Designing a nanobody against mRNA-decapping enzyme subunit 1

The target is mRNA-decapping enzyme subunit 1 from Schizosaccharomyces pombe.

Target sequence: MEDENILRNAVNLQVLKFHYPEIESIIDIASHVAVYQFDVGSQKWLKTSIEGTFFLVKDQRARVGYVILNRNSPENLYLFINHPSNVHLVDRYLIHRTENQHVVGLWMFDPNDMSRIFNIVKESLLR

Starting nanobody, numbered sequentially along the chain: QVQLQESGGGLVQPGGSLRLSCAASGFTFSKSLMSWVRQAPGEGREWVSSIMAIFDITYYADSVKGRFTIARDNVKNTLYLLMDSLKSDDTAVYYCARRRFTPHSTYVSWGQGTQVTVSS

Predicted structure:
Amino acid sequence: MEDENILRNAVNLQVLKFHYPEIESIIDIASHVAVYQFDVGSQKWLKTSIEGTFFLVKDQRARVGYVILNRNSPENLYLFINHPSNVHLVDRYLIHRTENQHVVGLWMFDPNDMSRIFNIVKESLLR
Amino acid sequence: QVQLQESGGGLVQPGGSLRLSCAASGFTFSKSLMSWVRQAPGEGREWVSSIMAIFDITYYADSVKGRFTIARDNVKNTLYLLMDSLKSDDTAVYYCARRRFTPHSTYVSWGQGTQVTVSS
């Protein structure tokens, strides 16, 4: 069990570093996340094509962010969370205001992942 | 239960100003998208402005940018629309609307509307 988790973490980190060499470590994982973006023009949420495994990460500069390895195409998502006030729980969603001032909604298919990831993000940013 | 009550409409000359209010109750204001939507006679509803309370971000339709200001008072649980430089094209019934700020929220609460008439 612990040996399998260590190997899985090492493989995951190797994959992440292949795409994003600056990533230093994985803080936590959510197995399945879909991404929505709020569209200002239509005043509606639009489902993006980004859906896959979610990795909460820290880079070499100690910045907290997340990567979603997209199951639908080679286009992955890597976003930073710069301040605790930029992420909130609203119903079944993690709502995140990005660096580019976009607003995304994260649907974590396992609701236990939602609560756990939210708490860890808050803790990671307070250090 | 969600309740929305608009007020402050009236007759005003072109170039004039009005302040609309929307008294709100029955929901968490901070986790809502609050909007002003207007409907002129014989037309569909047109989005005017929104405030995303959770991040305090405001949005405006191009037709009202620079003339209208959306604001809120969390203590009074009231949404405002400050309208300056009014034009005849702004004549409409103005509705306050609310929904939770999430992708799968299908419920929208509407007020009864308040009439704004811009005429000489």
């Amino acid at each position: 069990m612990e040996d399998e988790n260590i190997l899985r973490n090492a493989v995951n980190l190797q994959v992440l570093k292949f795409h994003y060499p600056e990533i230093e470590s994985i803080i936590d994982i959510a197995s399945h996340v879909a991404v929505y973006q709020f569209d200002v023009g239509s005043q509606k949420w639009l489902k993006t094509s980004i859906e896959g495994t979610f990795f909460l990460v820290k880079d070499q500069r100690a910045r907290v962010g997340y990567v979603i390895l997209n199951r639908n195409s080679p286009e992955n998502l890597y976003l930073f969370i710069n301040h605790p006030s930029n992420v909130h729980l609203v119903d079944r969603y993690l709502i995140h205001r990005t660096e580019n001032q976009h607003v995304v909604g994260l649907w974590m298919f396992d609701p236990n992942d939602m609560s756990r990831i939210f708490n860890i993000v808050k803790e990671s940013l307070l250090r | 239960q969600v309740q929305l009550q608009e007020s402050g409409g009236g007759l005003v000359q072109p170039g004039g100003s009005l302040r609309l209010s929307c008294a709100a109750s029955g929901f968490t204001f901070s986790k809502s998208l609050m909007s002003w939507v207007r409907q002129a006679p014989g037309e569909g509803r047109e989005w005017v402005s929104s405030i995303m309370a959770i991040f305090d971000i405001t949005y405006y339709a191009d037709s009202v940018k620079g003339r209208f200001t959306i604001a809120r008072d969390n203590v009074k649980n009231t949404l405002y629309l400050l309208m300056d430089s009014l034009k005849s094209d702004d004549t409409a019934v103005y509705y306050c609307a609310r929904r939770r700020f999430t992708p799968h929220s299908t419920y929208v609460s509407w007020g009864q509307g308040t009439q704004v008439t811009v005429s000489s």

None of these binders has been made or assayed; all structures and outcomes are computed predictions.

The first candidate makes two swaps in the nanobody's CDR3 loop, arginine 100 to serine and proline 103 to methionine. Arg100 forms a salt bridge with target Asp91, while Pro103 rests against target Tyr36, Trp45 and Tyr93. The pair is expected to reduce affinity, so the start remains the running best. Ser100 only grazes target Trp45, and Met103 touches target Tyr36 and Tyr93. Losing the salt bridge and much of neighboring Phe101's packing may explain the drop.

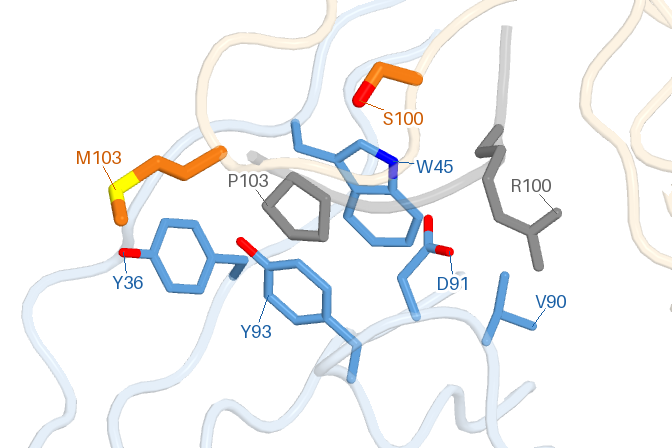
Arginine 100 to serine and proline 103 to methionine, with old side chains gray, new ones orange, and target residues, including Trp45, Asp91 and Tyr93, blue. Only one of the repeated predictions is pictured each time, with dashes for its possible hydrogen bonds; the text counts only contacts that most of the models share.

Next come phenylalanine 55 to glutamate and isoleucine 57 to aspartate in CDR2, with threonine 102 to isoleucine in CDR3. Phe55 lies against target Asn86, His88, Ile95, Arg97 and Val103, and Ile57 also meets Arg97. Thr102 contacts target Trp45, Val90, Asp91 and Tyr93. This candidate ranks far lower and has no reliable binding pose. Despite the nearby arginine, burying acidic groups on a partly hydrophobic patch is probably costly.

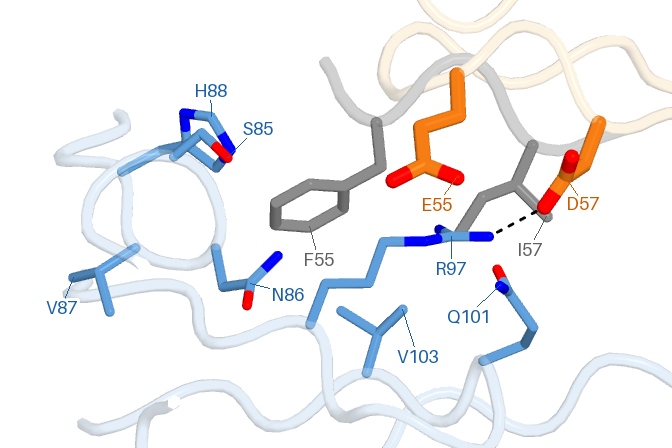
Phenylalanine 55 to glutamate and isoleucine 57 to aspartate, with target His88, Arg97 and Val103.

The third candidate swaps leucine 33 to phenylalanine in CDR1, plus arginine 100 to valine and phenylalanine 101 to glutamine in CDR3. Leu33 touches target Phe38, Arg100 pairs with target Asp91, and Phe101 contacts target Phe38, Trp45, Ile95 and Val103. The result is a predicted gain and becomes the running best. Phe33 stays against target Phe38, Val100 has no stable contact, and Gln101 only brushes the surface. Binder Phe55 and Arg99 add hydrogen bonds to target Arg97 and Gln43, respectively. These bonds or the aromatic pairing may help, though no single swap can take the credit.

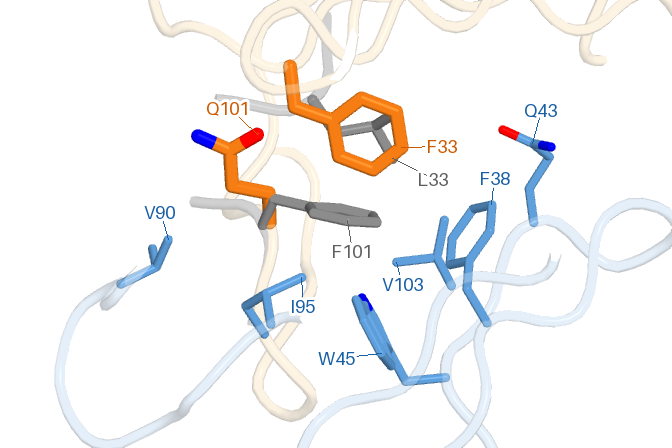
Phenylalanine 101 to glutamine and leucine 33 to phenylalanine, with target Phe38, Trp45 and Ile95.

On this background, CDR2 receives alanine 53 to proline and isoleucine 54 to tyrosine. Ala53 has no lasting contact, while Ile54 leans on target His88 and hydrogen-bonds to it through its backbone. A large predicted loss follows. Both new residues reach target Val90, but binder Phe55 loses its hydrogen bond to target Arg97, and binder Ile57 leaves that arginine. A rigid proline beside a bulky ring may distort the loop.

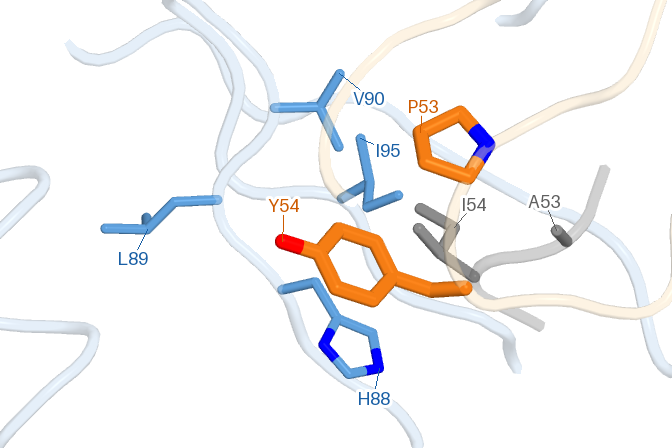
Alanine 53 to proline and isoleucine 54 to tyrosine, with target His88 and Val90.

Another candidate combines phenylalanine 33 to tryptophan, tyrosine 59 to methionine in CDR2, and proline 103 to lysine. Phe33 and Tyr59 share target Phe38, Tyr59 also touches target Val40, and Pro103 meets target Tyr36, Trp45 and Tyr93. It is expected to be a much weaker binder. Trp33 and Met59 keep their partners, but Lys103 trades its three rings for target Trp107. A flexible, charged chain plausibly fits that aromatic cluster less well than compact proline.

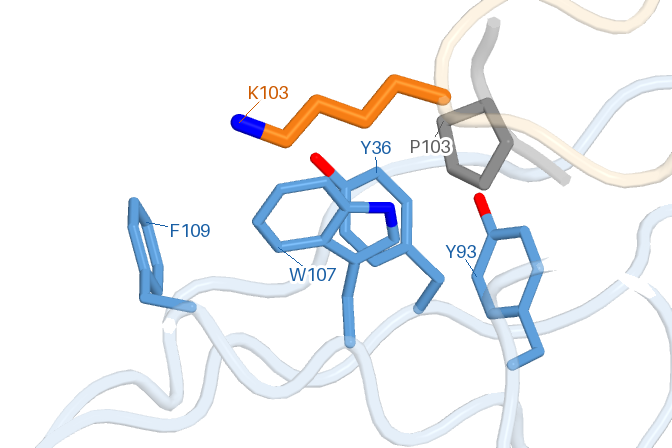
Proline 103 to lysine, with target Tyr36, Tyr93 and Trp107 and the old binder overlaid on the new pose.

Methionine 52 to lysine in CDR2 is then paired with histidine 104 to tyrosine in CDR3. Met52 sits against target Val103, and His104 grazes target Tyr93. The pair underperforms badly in silico. With no dependable pose, contacts cannot explain why, although a charge beside hydrophobic valine is a reasonable suspect.

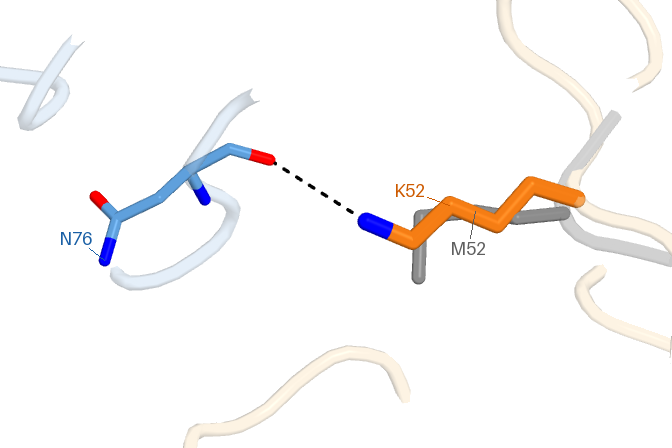
Methionine 52 to lysine, with target Asn76 and the old binder overlaid on the new pose.

The seventh candidate carries phenylalanine 55 to aspartate and proline 103 to methionine. Phe55 covers the patch around target His88, Ile95 and Arg97, and Pro103 occupies the aromatic cluster. Affinity is expected to fall sharply, and no convincing pose emerges. Met103 appeared earlier in a milder loss, which casts suspicion on removing the Phe55 ring, though the backgrounds differ.

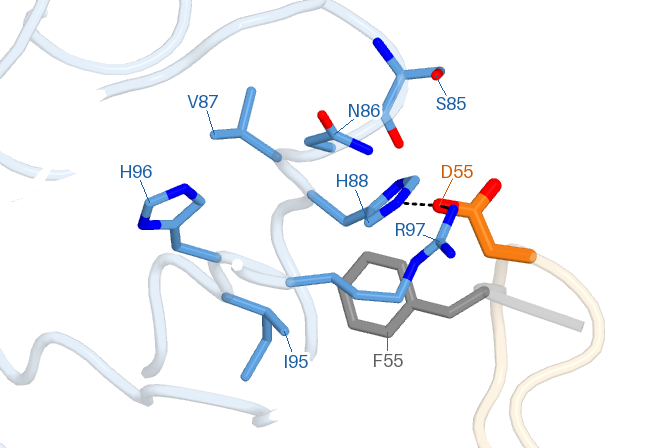
Phenylalanine 55 to aspartate, with target Asn86, His88, Ile95 and Arg97.

The next swaps are isoleucine 57 to leucine and threonine 102 to isoleucine. Ile57 touches target Arg97; Thr102 touches target Val90 and Tyr93, and its backbone hydrogen-bonds to target Trp45. Together they are expected to enhance affinity, and both join the running best. Leu57 keeps the arginine contact, Ile102 nestles among target Trp45, Tyr93 and Ile95, and binder Gln101 takes over the backbone bond. Extra hydrocarbon probably suits these nonpolar neighbors. Ile102 was also in the second candidate, a reminder that a group's outcome need not apply to each member.

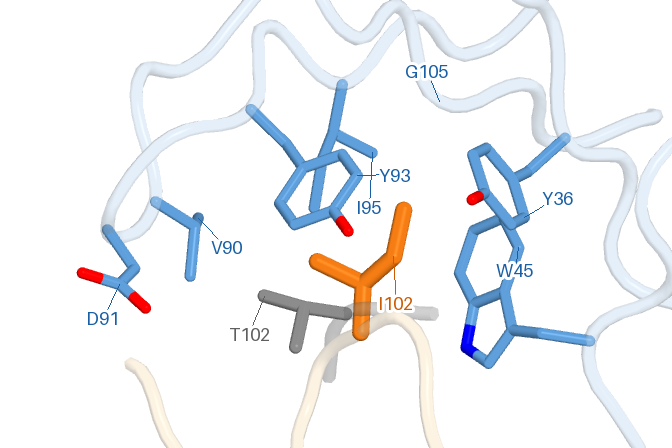
Threonine 102 to isoleucine, with target Trp45, Tyr93 and Ile95.

Phenylalanine 29 to leucine in CDR1 now accompanies isoleucine 102 to threonine. Phe29 has no persistent target contact, whereas Ile102 meets target Trp45, Tyr93 and Ile95. This candidate ranks lower. Leu29 stays off the interface, Thr102 resumes its earlier contacts, and binder Gln101 loses its backbone bond to target Trp45. This supports isoleucine at 102 in this pose, although Leu29 could act indirectly.

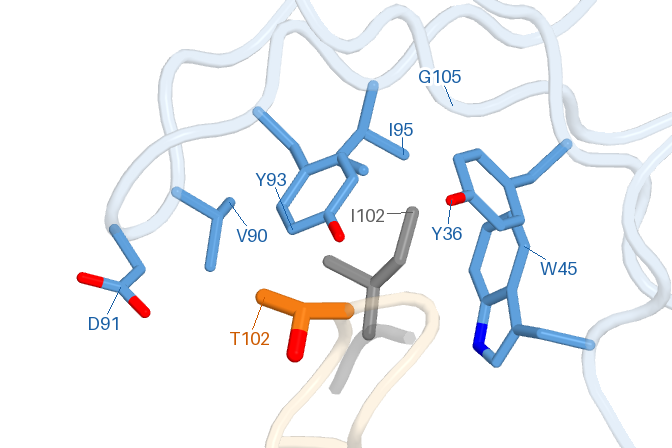
Isoleucine 102 to threonine, with target Trp45, Val90 and Tyr93.

Alanine 53 to proline and isoleucine 54 to tyrosine are next tried with Leu57 and Ile102 present. Ala53 still lacks a steady partner, and Ile54 still engages target His88. The pair underperforms in silico. Both residues again reach target Val90, while binder Met52 leaves target Val103 and binder Phe55 leaves target His96. Losses on two backgrounds suggest that the added contact does not repay the disturbance to CDR2.

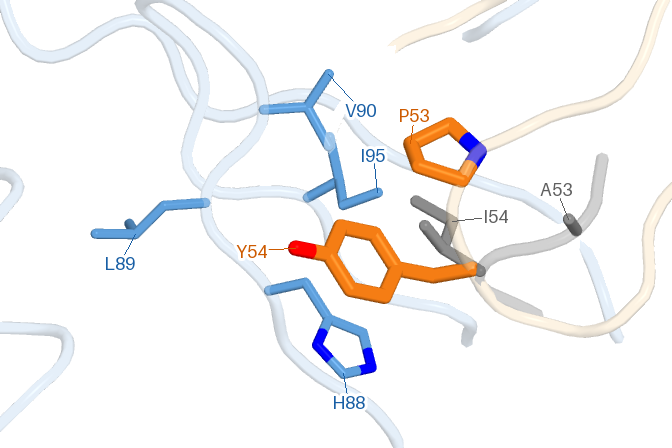
Alanine 53 to proline and isoleucine 54 to tyrosine, with target His88, Val90 and Ile95.

The following candidate swaps tyrosine 59 to serine and, in CDR3, arginine 99 to threonine. Tyr59 lies against target Phe38, Val40 and Gln43, and Arg99 hydrogen-bonds to that glutamine. It ranks higher and becomes the running best. Ser59 hydrogen-bonds to target Gln43 and the backbone of target Val40, while Thr99 only skims target Asp91. The pose shifts, bringing binder Phe33 onto target Val90 and Ile95 and taking binder Leu57 off target Arg97. Smaller side chains may let the nanobody settle into a better fit.

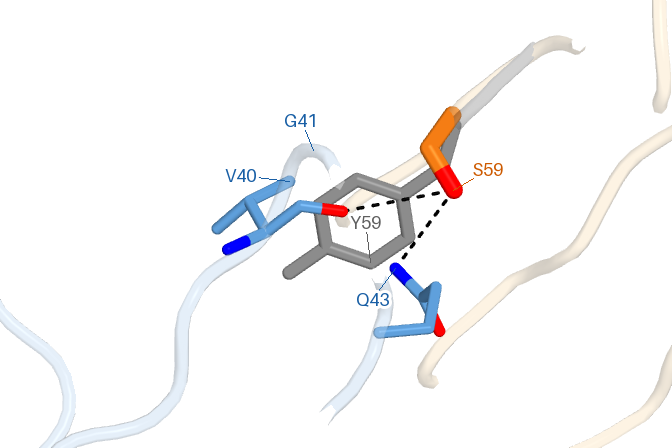
Tyrosine 59 to serine, with target Val40, Gly41 and Gln43 and the old binder overlaid on the new pose.

From there, phenylalanine 55 to glycine is combined with serine 105 to tyrosine in CDR3. Phe55 still covers the patch around target His88 and Ile95, and Ser105 hydrogen-bonds to the backbone of target Gln43. The predicted loss is large, with no trustworthy pose. Glycine removes the ring and may loosen the loop, while tyrosine could crowd the serine's site.

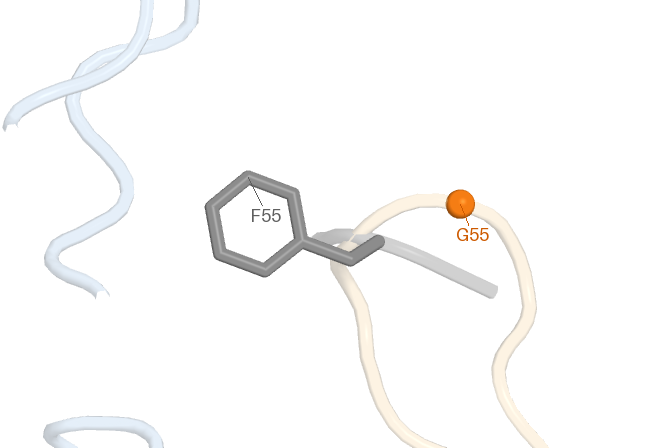
Phenylalanine 55 to glycine, with the old binder overlaid on the new pose.

Another candidate makes methionine 52 to valine and threonine 58 to leucine in CDR2, plus valine 100 to asparagine. Met52 contacts target Phe38 and Val103, Thr58 brushes target Val40, and Val100 now rests on target Asp91. It ranks far lower. The pose is too uncertain to show a cause, but valine may be too short to replace methionine.

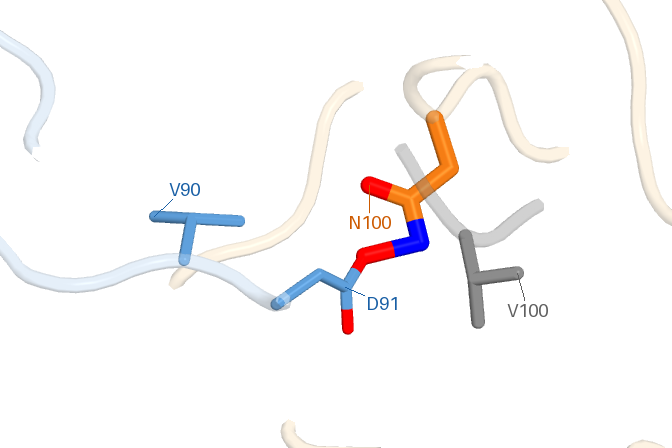
Valine 100 to asparagine, with target Val90 and Asp91.

CDR3 then receives isoleucine 102 to proline and serine 105 to asparagine. In the shifted pose, Ile102 touches target Arg92, and Ser105 bonds to the backbone of target Gln43. These swaps are expected to reduce affinity greatly. Pro102 reaches target Tyr36, Trp45 and Tyr93, and Asn105 meets target Lys44 and Trp45, but binder Phe33 loses target Val90 and Ile95. That lost packing may matter, although the contacts do not clearly explain so large a drop.

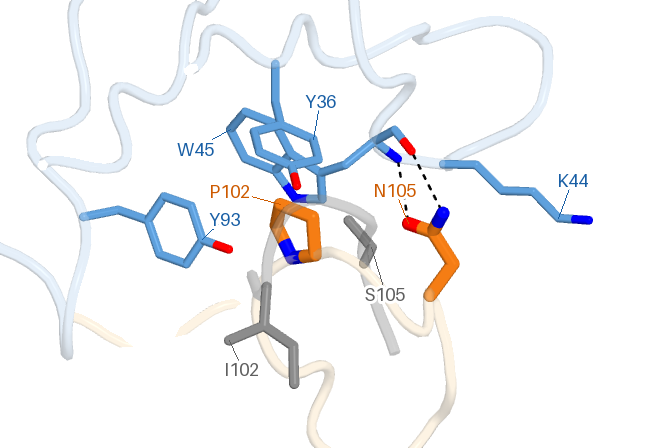
Isoleucine 102 to proline and serine 105 to asparagine, with target Tyr36, Lys44, Trp45 and Tyr93 and the old binder overlaid on the new pose.

The overall best carries Phe33, Leu57, Ser59, Thr99, Val100, Gln101 and Ile102. Its interface is confidently modelled, and it is expected to be a much stronger binder than the start.

Final sequence: QVQLQESGGGLVQPGGSLRLSCAASGFTFSKSFMSWVRQAPGEGREWVSSIMAIFDLTSYADSVKGRFTIARDNVKNTLYLLMDSLKSDDTAVYYCARTVQIPHSTYVSWGQGTQVTVSS

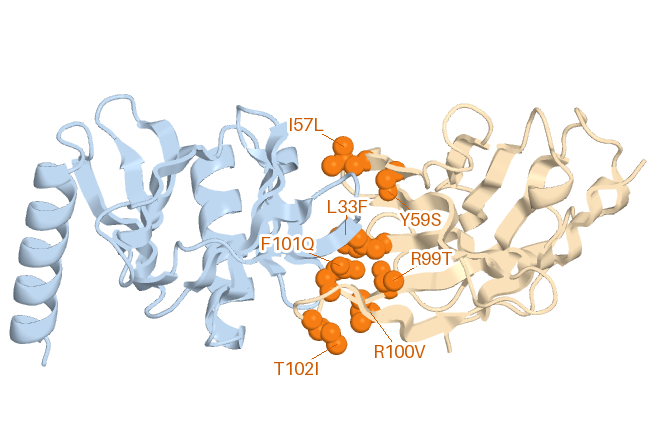
The final complex, with the target pale blue, the binder pale orange, and side chains that differ from the start as orange spheres.

The predictions favor hydrophobic cover for the target's strands: binder Phe33 on target Phe38, Val90 and Ile95, binder Met52 on target Phe38 and Val103, and binder Ile54 and Phe55 around target His88 and Ile95. Small polar residues at binder positions 59 and 105 supply hydrogen bonds around target Val40 and Gln43. In CDR3, the favored combination has Gln101 hydrogen-bonding to target Trp45, Asp91 and Arg92, nonpolar Val100 and Ile102 against the latter two, and compact Pro103 among target Tyr36, Tyr93 and Trp107. A salt bridge to target Asp91 appears dispensable.

The predictions disfavor acids or glycine at binder position 55, lysine or valine at 52, long chains at 103, Pro53 with Tyr54, and Pro102 with Asn105. Because every candidate combines swaps, each single-position preference remains an inference.